Engineer: A cysteine sits in a loop at the binding site of our target, an HTH araC/xylS-type domain-containing protein from Alphaproteobacteria.

The target is: MNSPTSLLPDIEDLMPDVERAQQYIGAHLDDAMTVGDVAAAAGVAHRTLYKHFHDTRGTSPMRYARDCRFAEVREALLQACPQDTVTTIAVQWGFCHLGRFSVEYRRRYGERPSETLRRGCPA

The starting 64-residue minibinder is: MSAYELARKYRRKLERVFREKSSDQILIIRAIFLIAIKKAKSEEDAKIILKILYEALVEYLEAQ

Backbone model:
Amino acid sequence: MNSPTSLLPDIEDLMPDVERAQQYIGAHLDDAMTVGDVAAAAGVAHRTLYKHFHDTRGTSPMRYARDCRFAEVREALLQACPQDTVTTIAVQWGFCHLGRFSVEYRRRYGERPSETLRRGCPA
Amino acid sequence: MSAYELARKYRRKLERVFREKSSDQILIIRAIFLIAIKKAKSEEDAKIILKILYEALVEYLEAQ
């Protein structure tokens, strides 16, 4: 059970270019990135990256990055320090339209970002 | 990350905010300054970052 090789993900999770792309995306979520940057990190052409990402994740690389950004924001809201606000957390992860951010956050998570923050930050 | 690297990163974020011109612009500009200063490793680094971001803001305001 705990041997290194017996717990490997299935073969789709072991595609090296998708793993490299995911690692790059995860390391640059709070900074600008282009599909070209991701493809270069993965070591493949744009078309190959899109195909393999779609085959393994059912989404595009840049959509995956946006999904990851929302997940990071939610985690940060749940673990907020007293000085954190919805605005500072959203801006940290690259959101420049707070109204659009709030609408999409609620669509994804069923509550407003401020409601998540209240649960994470002791009053 | 060096103070100059942080300053460049947050200057790029400011420049995006300047282009977007959303009704939240002032709140977002304030947030960028606060986040950048929080990430500074020292008071000296914070002064460098603040100077560069302030110069970017002044350049933007003078171009309006």
């Amino acid at each position: 059970m705990n041997s290194p090789t017996s717990l490997l993900p299935d073969i789709e999770d072991l595609m090296p270019d998708v793993e490299r792309a995911q690692q790059y995306i995860g390391a640059h979520l709070d900074d600008a990135m282009t599909v070209g940057d991701v493809a270069a990190a993965a070591g493949v052409a744009h078309r190959t990256l899109y195909k393999h990402f779609h085959d393994t994740r059912g989404t595009s690389p840049m959509r995956y990055a946006r999904d990851c950004r929302f997940a990071e924001v939610r985690e940060a809201l749940l673990q907020a320090c007293p000085q954190d606000t919805v605005t500072t957390i959203a801006v940290q992860w690259g959101f420049c339209h707070l109204g659009r951010f709030s609408v999409e956050y609620r669509r994804r998570y069923g509550e407003r970002p401020s409601e998540t923050l209240r649960r994470g930050c002791p009053a | 990350m060096s103070a100059y690297e942080l300053a460049r990163k947050y200057r790029r974020k400011l420049e995006r905010v300047f282009r977007e011109k959303s009704s939240d612009q002032i709140l977002i500009i304030r947030a960028i300054f606060l986040i950048a200063i929080k990430k500074a490793k020292s008071e000296e680094d914070a002064k460098i970052i603040l100077k560069i971001l302030y110069e970017a803001l002044v350049e933007y305001l003078e171009a309006q």

Analyst: That is target Cys96, which binder Arg16 and Ile28 rest against. Every structure and outcome here is computed, and none is measured.

Engineer: Would S22E, in the binder's loop, count as affinity maturation?

Analyst: No, predicted affinity stays flat. Serine grazes target Cys96 and His97, while glutamate leans on His97 to no clear benefit. The start remains our baseline, which only an improvement replaces.

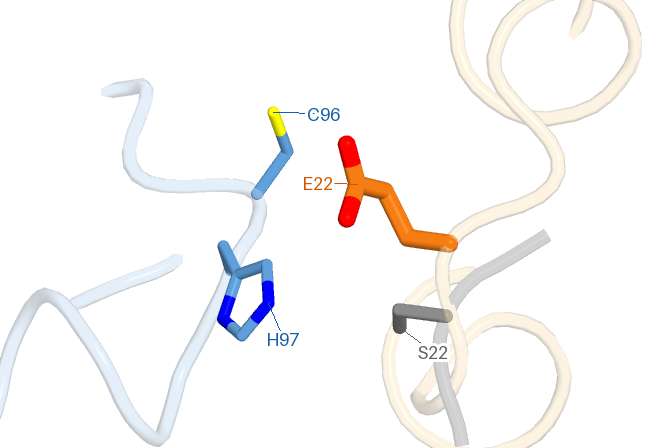
S22E beside target Cys96 and His97, with the old side chain gray, the new orange and target residues blue. Only one of the repeated predictions is pictured each time, with dashes for its possible hydrogen bonds; the text follows the consensus of the predictions, so the two can differ.

Engineer: Which way would K9L with D24M move binding?

Analyst: Downward, in the prediction. On the binder's first helix, Lys9 forms a salt bridge with target Asp30, and in its loop Asp24 hydrogen-bonds to the target's Leu98 backbone. Neither replacement side chain can do that, but the variant has no reliable placement and neither change is isolated.

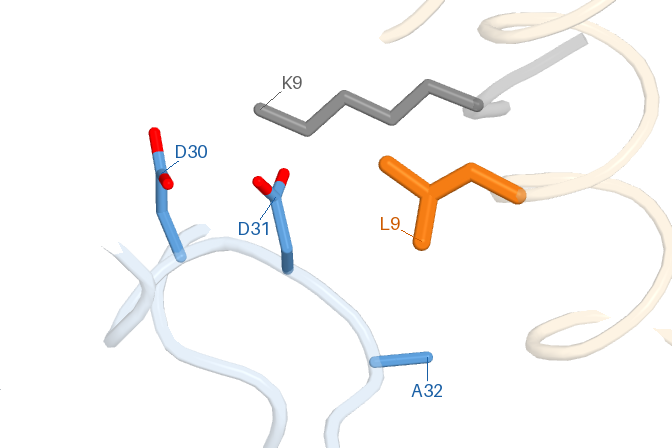
K9L beside target Asp30, Asp31 and Ala32.

Engineer: Is K38Q, on the second helix, worth it?

Analyst: Not for binding; no difference is expected. Lysine's salt bridge to target Asp84 gives way to a glancing contact with Gln83, so that bridge seems dispensable here.

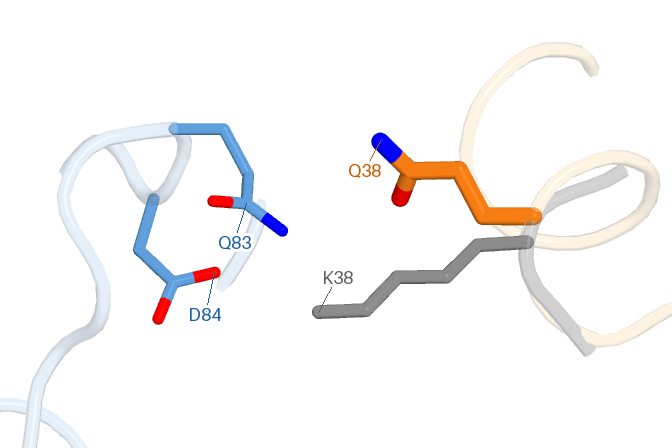
K38Q beside target Gln83 and Asp84.

Engineer: Is I28M, on the same helix, favourable or unfavourable?

Analyst: Favourable, as modelled. Methionine keeps isoleucine's contacts with target Val91, Cys96 and Leu98 and also reaches His97, so its flexible chain may suit this largely nonpolar patch. Elsewhere, binder Lys13 gains a hydrogen bond to the target's Val91 backbone, and binder Val17 and Glu20 settle against Cys96, while binder Ala31 and Ile35 lose some packing. I28M joins the baseline.

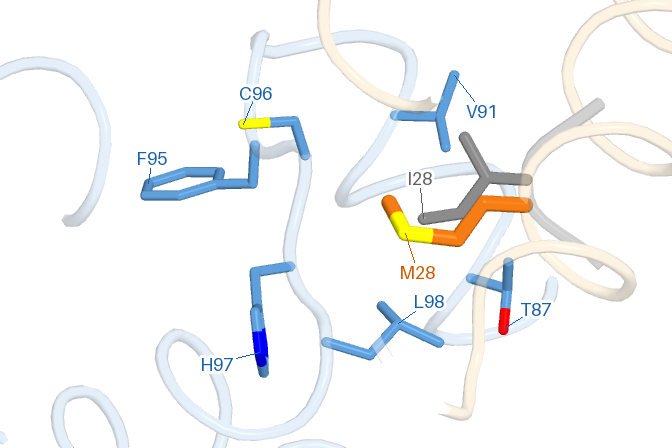
I28M among target Val91, Cys96, His97 and Leu98.

Engineer: Does the I35M variant bind less well than the baseline?

Analyst: No, about as well, by prediction. This second-helix position keeps target Thr88 and trades Val91 for Gln92. Binder Lys38 regains its bridge to target Asp84, absent in this baseline, but we keep isoleucine.

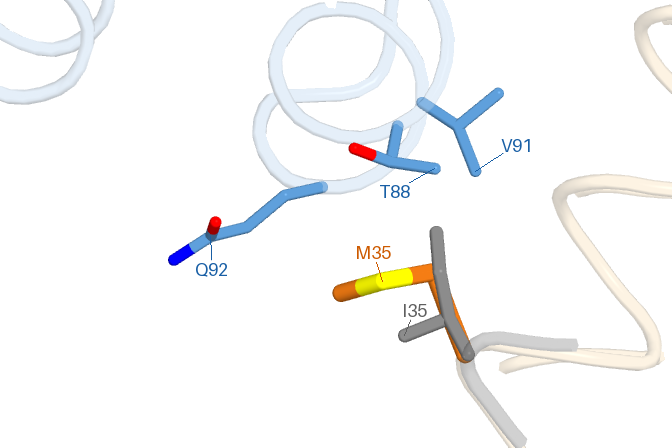
I35M beside target Thr88, Val91 and Gln92.

Engineer: Would I32E mature affinity?

Analyst: No, it sharply erodes predicted affinity. Binder Ile32, on the second helix, lies against target Val91, and with glutamate no dependable complex emerges. Burying a charge against valine is probably costly.

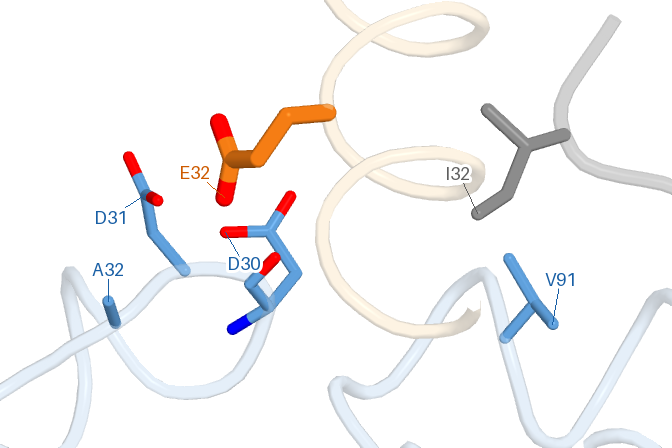
I32E, laid onto the earlier design's pose, near target Asp30, Asp31 and Val91.

Engineer: In what direction, if any, would K9R move binding?

Analyst: It is expected to stay put. Arginine bridges to both target Asp30 and Asp31, where lysine bridges only to Asp30, but binder Asp24 loses a hydrogen bond to the target's Gly99 backbone. Lysine stays.

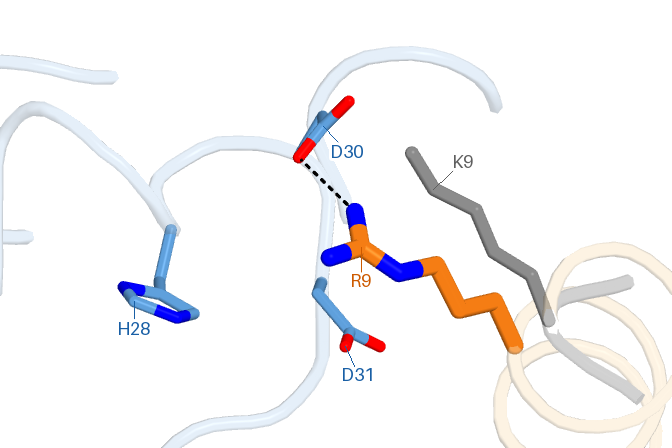
K9R beside target His28, Asp30 and Asp31.

Engineer: I'm thinking about K38R. Worth it?

Analyst: Probably, yes; a gain is predicted, and it enters the baseline. Lysine here only brushes target Gln83, whereas arginine forms a salt bridge with Asp84. Since lysine's bridge comes and goes with little effect, arginine's reach and broad charged group may be what helps.

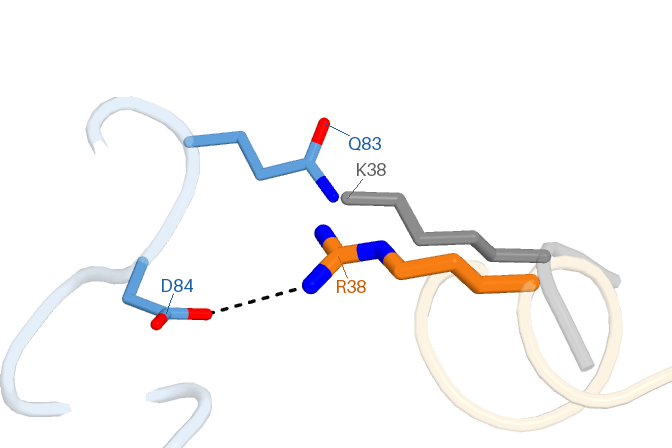
K38R beside target Gln83 and Asp84.

Engineer: Is R16T with M28T favourable or unfavourable?

Analyst: Strongly unfavourable, as computed. On the binder's first helix, Thr16 still meets target Cys96 but lacks arginine's hydrogen bond to the Gly94 backbone. Binder Thr28 keeps only target Val91, losing Cys96, His97 and Leu98. A small polar residue may cover that patch poorly, though either change could be responsible.

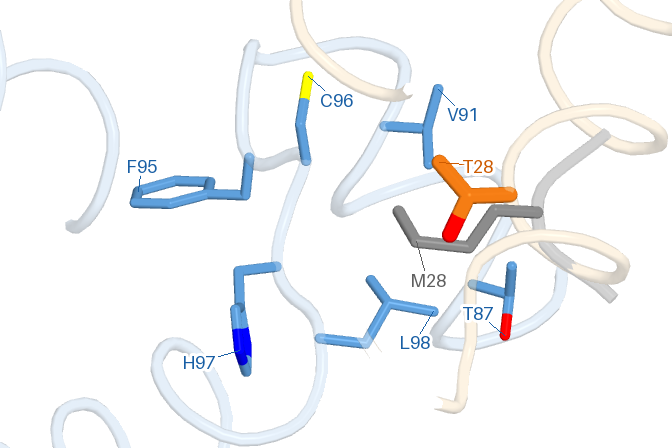
M28T among target Val91, Cys96, His97 and Leu98.

Engineer: With binder Arg38 in place, does the K9R variant bind less well?

Analyst: No, predicted binding is about the same. Arginine again adds a bridge to target Asp31 alongside Asp30, so lysine's charge appears sufficient, and we keep it.

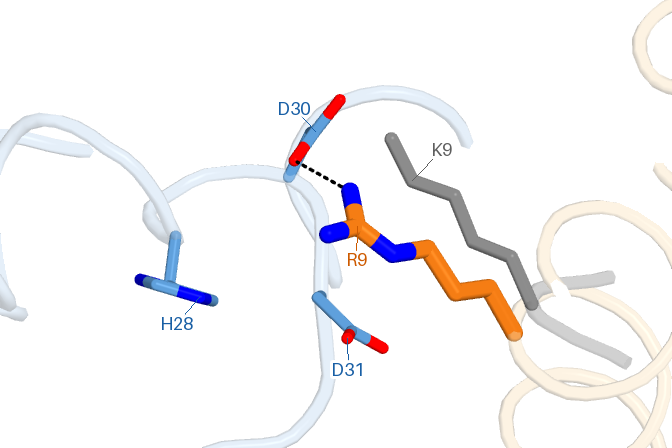
K9R near target His28, Asp30 and Asp31.

Engineer: Would R16H with I35L be affinity-maturing?

Analyst: Yes, modelled affinity rises, and both carry forward. Binder His16 stays against target Cys96 but gives up the Gly94 backbone bond. Binder Leu35 keeps target Val91 and exchanges Thr88 for Gln92. These contacts don't readily explain the gain, and neither change can claim it alone.

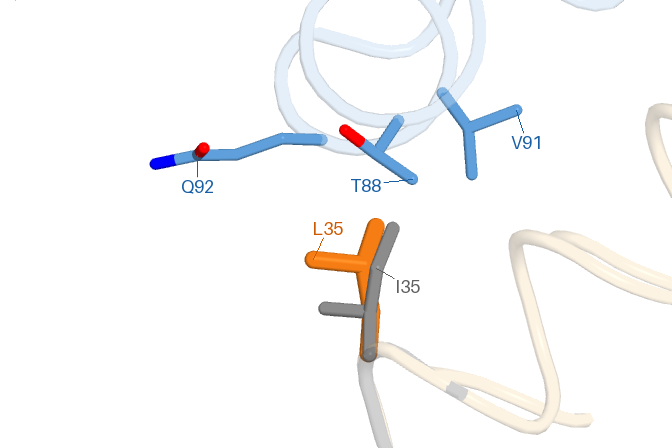
I35L beside target Thr88, Val91 and Gln92.

Engineer: Where would K13E with D24K take binding?

Analyst: Steeply downward, by prediction, with no trustworthy bound arrangement. In the baseline, first-helix Lys13 hydrogen-bonds to the backbones of target Asp30, Val91 and Gln92, and binder Asp24 rests on target Leu98. Glutamate cannot donate those bonds and may be repelled by the target's aspartates, but the two charge reversals can't be separated.

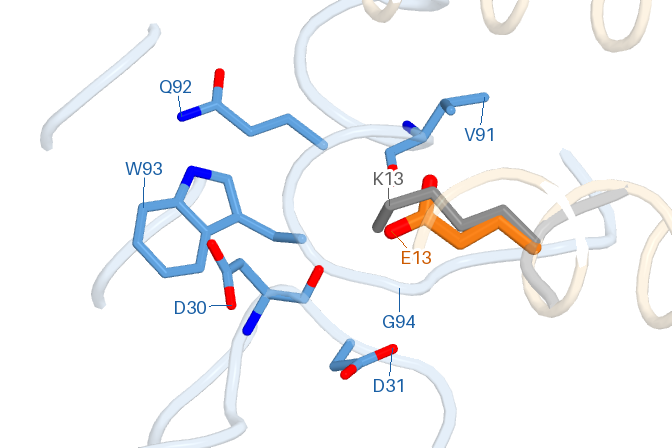
K13E, laid onto the earlier design's pose, near target Asp30, Val91 and Gln92.

Engineer: Is E20M, on the first helix, worth making?

Analyst: Probably not; binding is predicted to fall. Methionine preserves the packing against target Cys96 and His97 but loses glutamate's salt bridge to Arg100, which suggests the carboxylate matters.

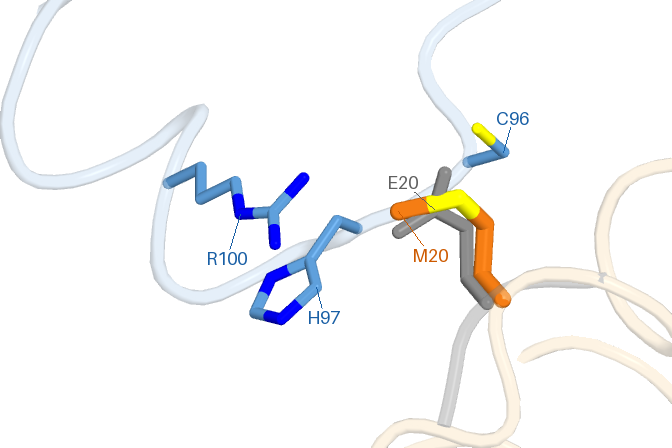
E20M beside target Cys96, His97 and Arg100.

Engineer: How about M28H, favourable or unfavourable?

Analyst: Very unfavourable in the prediction. Methionine spans target Val91, Cys96, His97 and Leu98, whereas the histidine variant cannot be placed with confidence. A rigid, polar ring probably fits this patch badly.

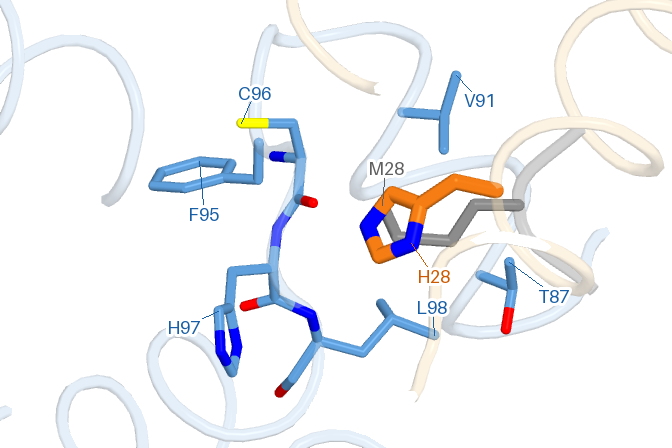
M28H among target Val91, Cys96, His97 and Leu98.

Engineer: Does the variant with L27Q and M28V bind less well than the baseline?

Analyst: No, it is predicted to bind far better and becomes the baseline. On the binder's second helix, Gln27 keeps leucine's contact with target Thr87, adds a hydrogen bond to it and reaches Leu98. Binder Val28 holds target Val91, Cys96 and Leu98, releasing His97.

Elsewhere, binder Glu20 swaps its bridge to target Arg100 for a hydrogen bond to His97. Binder Ser22 and Asp24 bond to the target's Cys96 and Leu98 backbones respectively, while binder His16 and Val17 lose their packing against Cys96. A compact nonpolar valine may let the loops settle together, but glutamine could equally drive the gain.

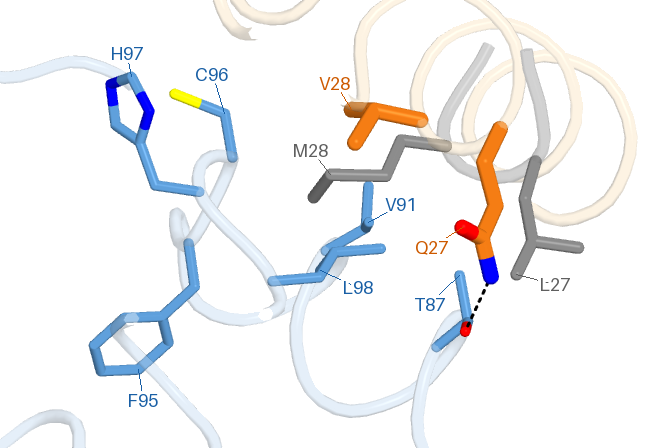
M28V and L27Q among target Thr87, Val91, Cys96, His97 and Leu98.

Engineer: Would H16R with L35I, restoring the starting residues, mature affinity?

Analyst: No, computed affinity drops sharply. Binder Arg16 recovers its bond to the target's Gly94 backbone and presses on Cys96, both of which histidine now only skims. Isoleucine meets target Thr88, Val91 and Gln92 just as leucine does. The contacts leave this loss unexplained.

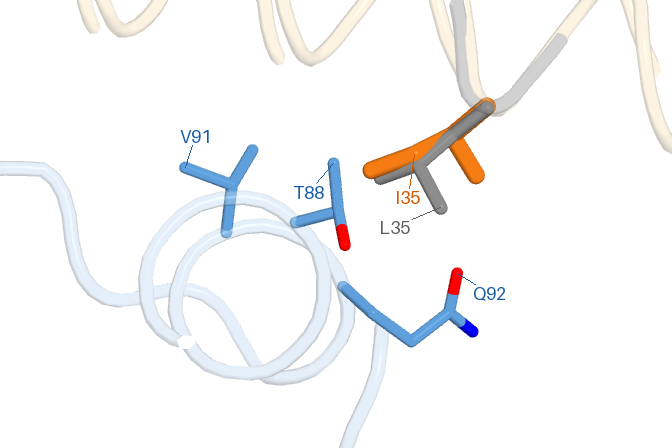
L35I beside target Thr88, Val91 and Gln92.

Engineer: In what direction would L35W move binding?

Analyst: Far downward, as modelled. Tryptophan retains target Thr88 and Gln92 and adds a hydrogen bond to the Thr88 backbone, but loses Val91. Its ring may be too bulky to sit where leucine does.

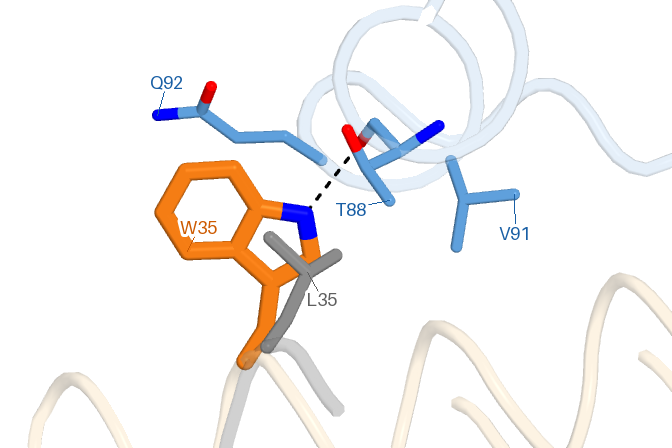
L35W beside target Thr88, Val91 and Gln92.

Engineer: Is L34E, on the second helix, worthwhile?

Analyst: Not for binding, which is expected to hold level. Leucine has no consistent target contact and glutamate merely grazes target Thr88, so the position looks peripheral.

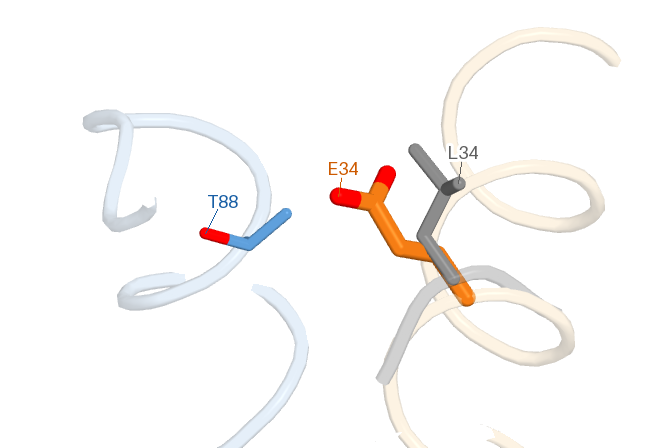
L34E near target Thr88.

Engineer: Which design comes out best overall?

Analyst: The one carrying R16H, L27Q, I28V, I35L and K38R. It is predicted to bind far better than the start, with a confidently modelled interface.

Its sequence is: MSAYELARKYRRKLEHVFREKSSDQIQVIRAIFLLAIRKAKSEEDAKIILKILYEALVEYLEAQ

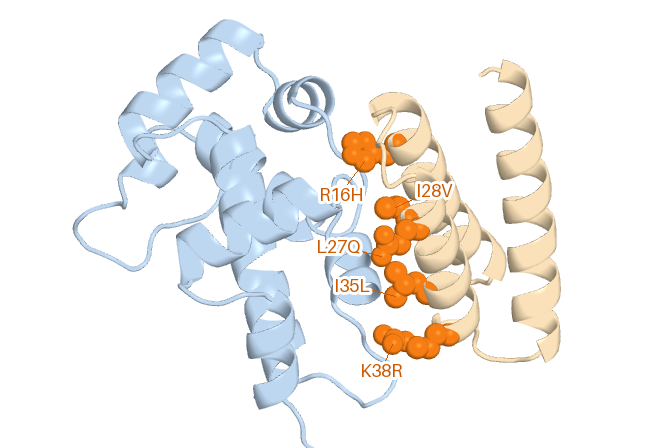
The final complex, with the target pale blue, the binder pale orange and side chains that differ from the start as orange spheres.

Engineer: So what does this target want from a binder?

Analyst: The predictions favour a nonpolar centre, with binder Val28 against target Val91, Cys96 and Leu98, and binder Ala31 and Leu35 over target Thr88 and Val91. In the binder, Val28 is favoured together with Gln27, which hydrogen-bonds to target Thr87, and Leu35 together with His16.

Around that centre they favour positive charges facing the target's aspartates: binder Lys9 at Asp30 and binder Arg38 at Asp84. Binder Lys13 donates hydrogen bonds to the target backbone, while the binder's polar Glu20, Ser22 and Asp24 hold the target stretch from Cys96 to Leu98.

They argue against histidine at binder position 28, glutamate at 32, tryptophan at 35 and methionine at 20. On the evidence of paired changes only, they also disfavour threonines at 16 and 28, nonpolar residues at 9 and 24, and reversed charges at 13 and 24.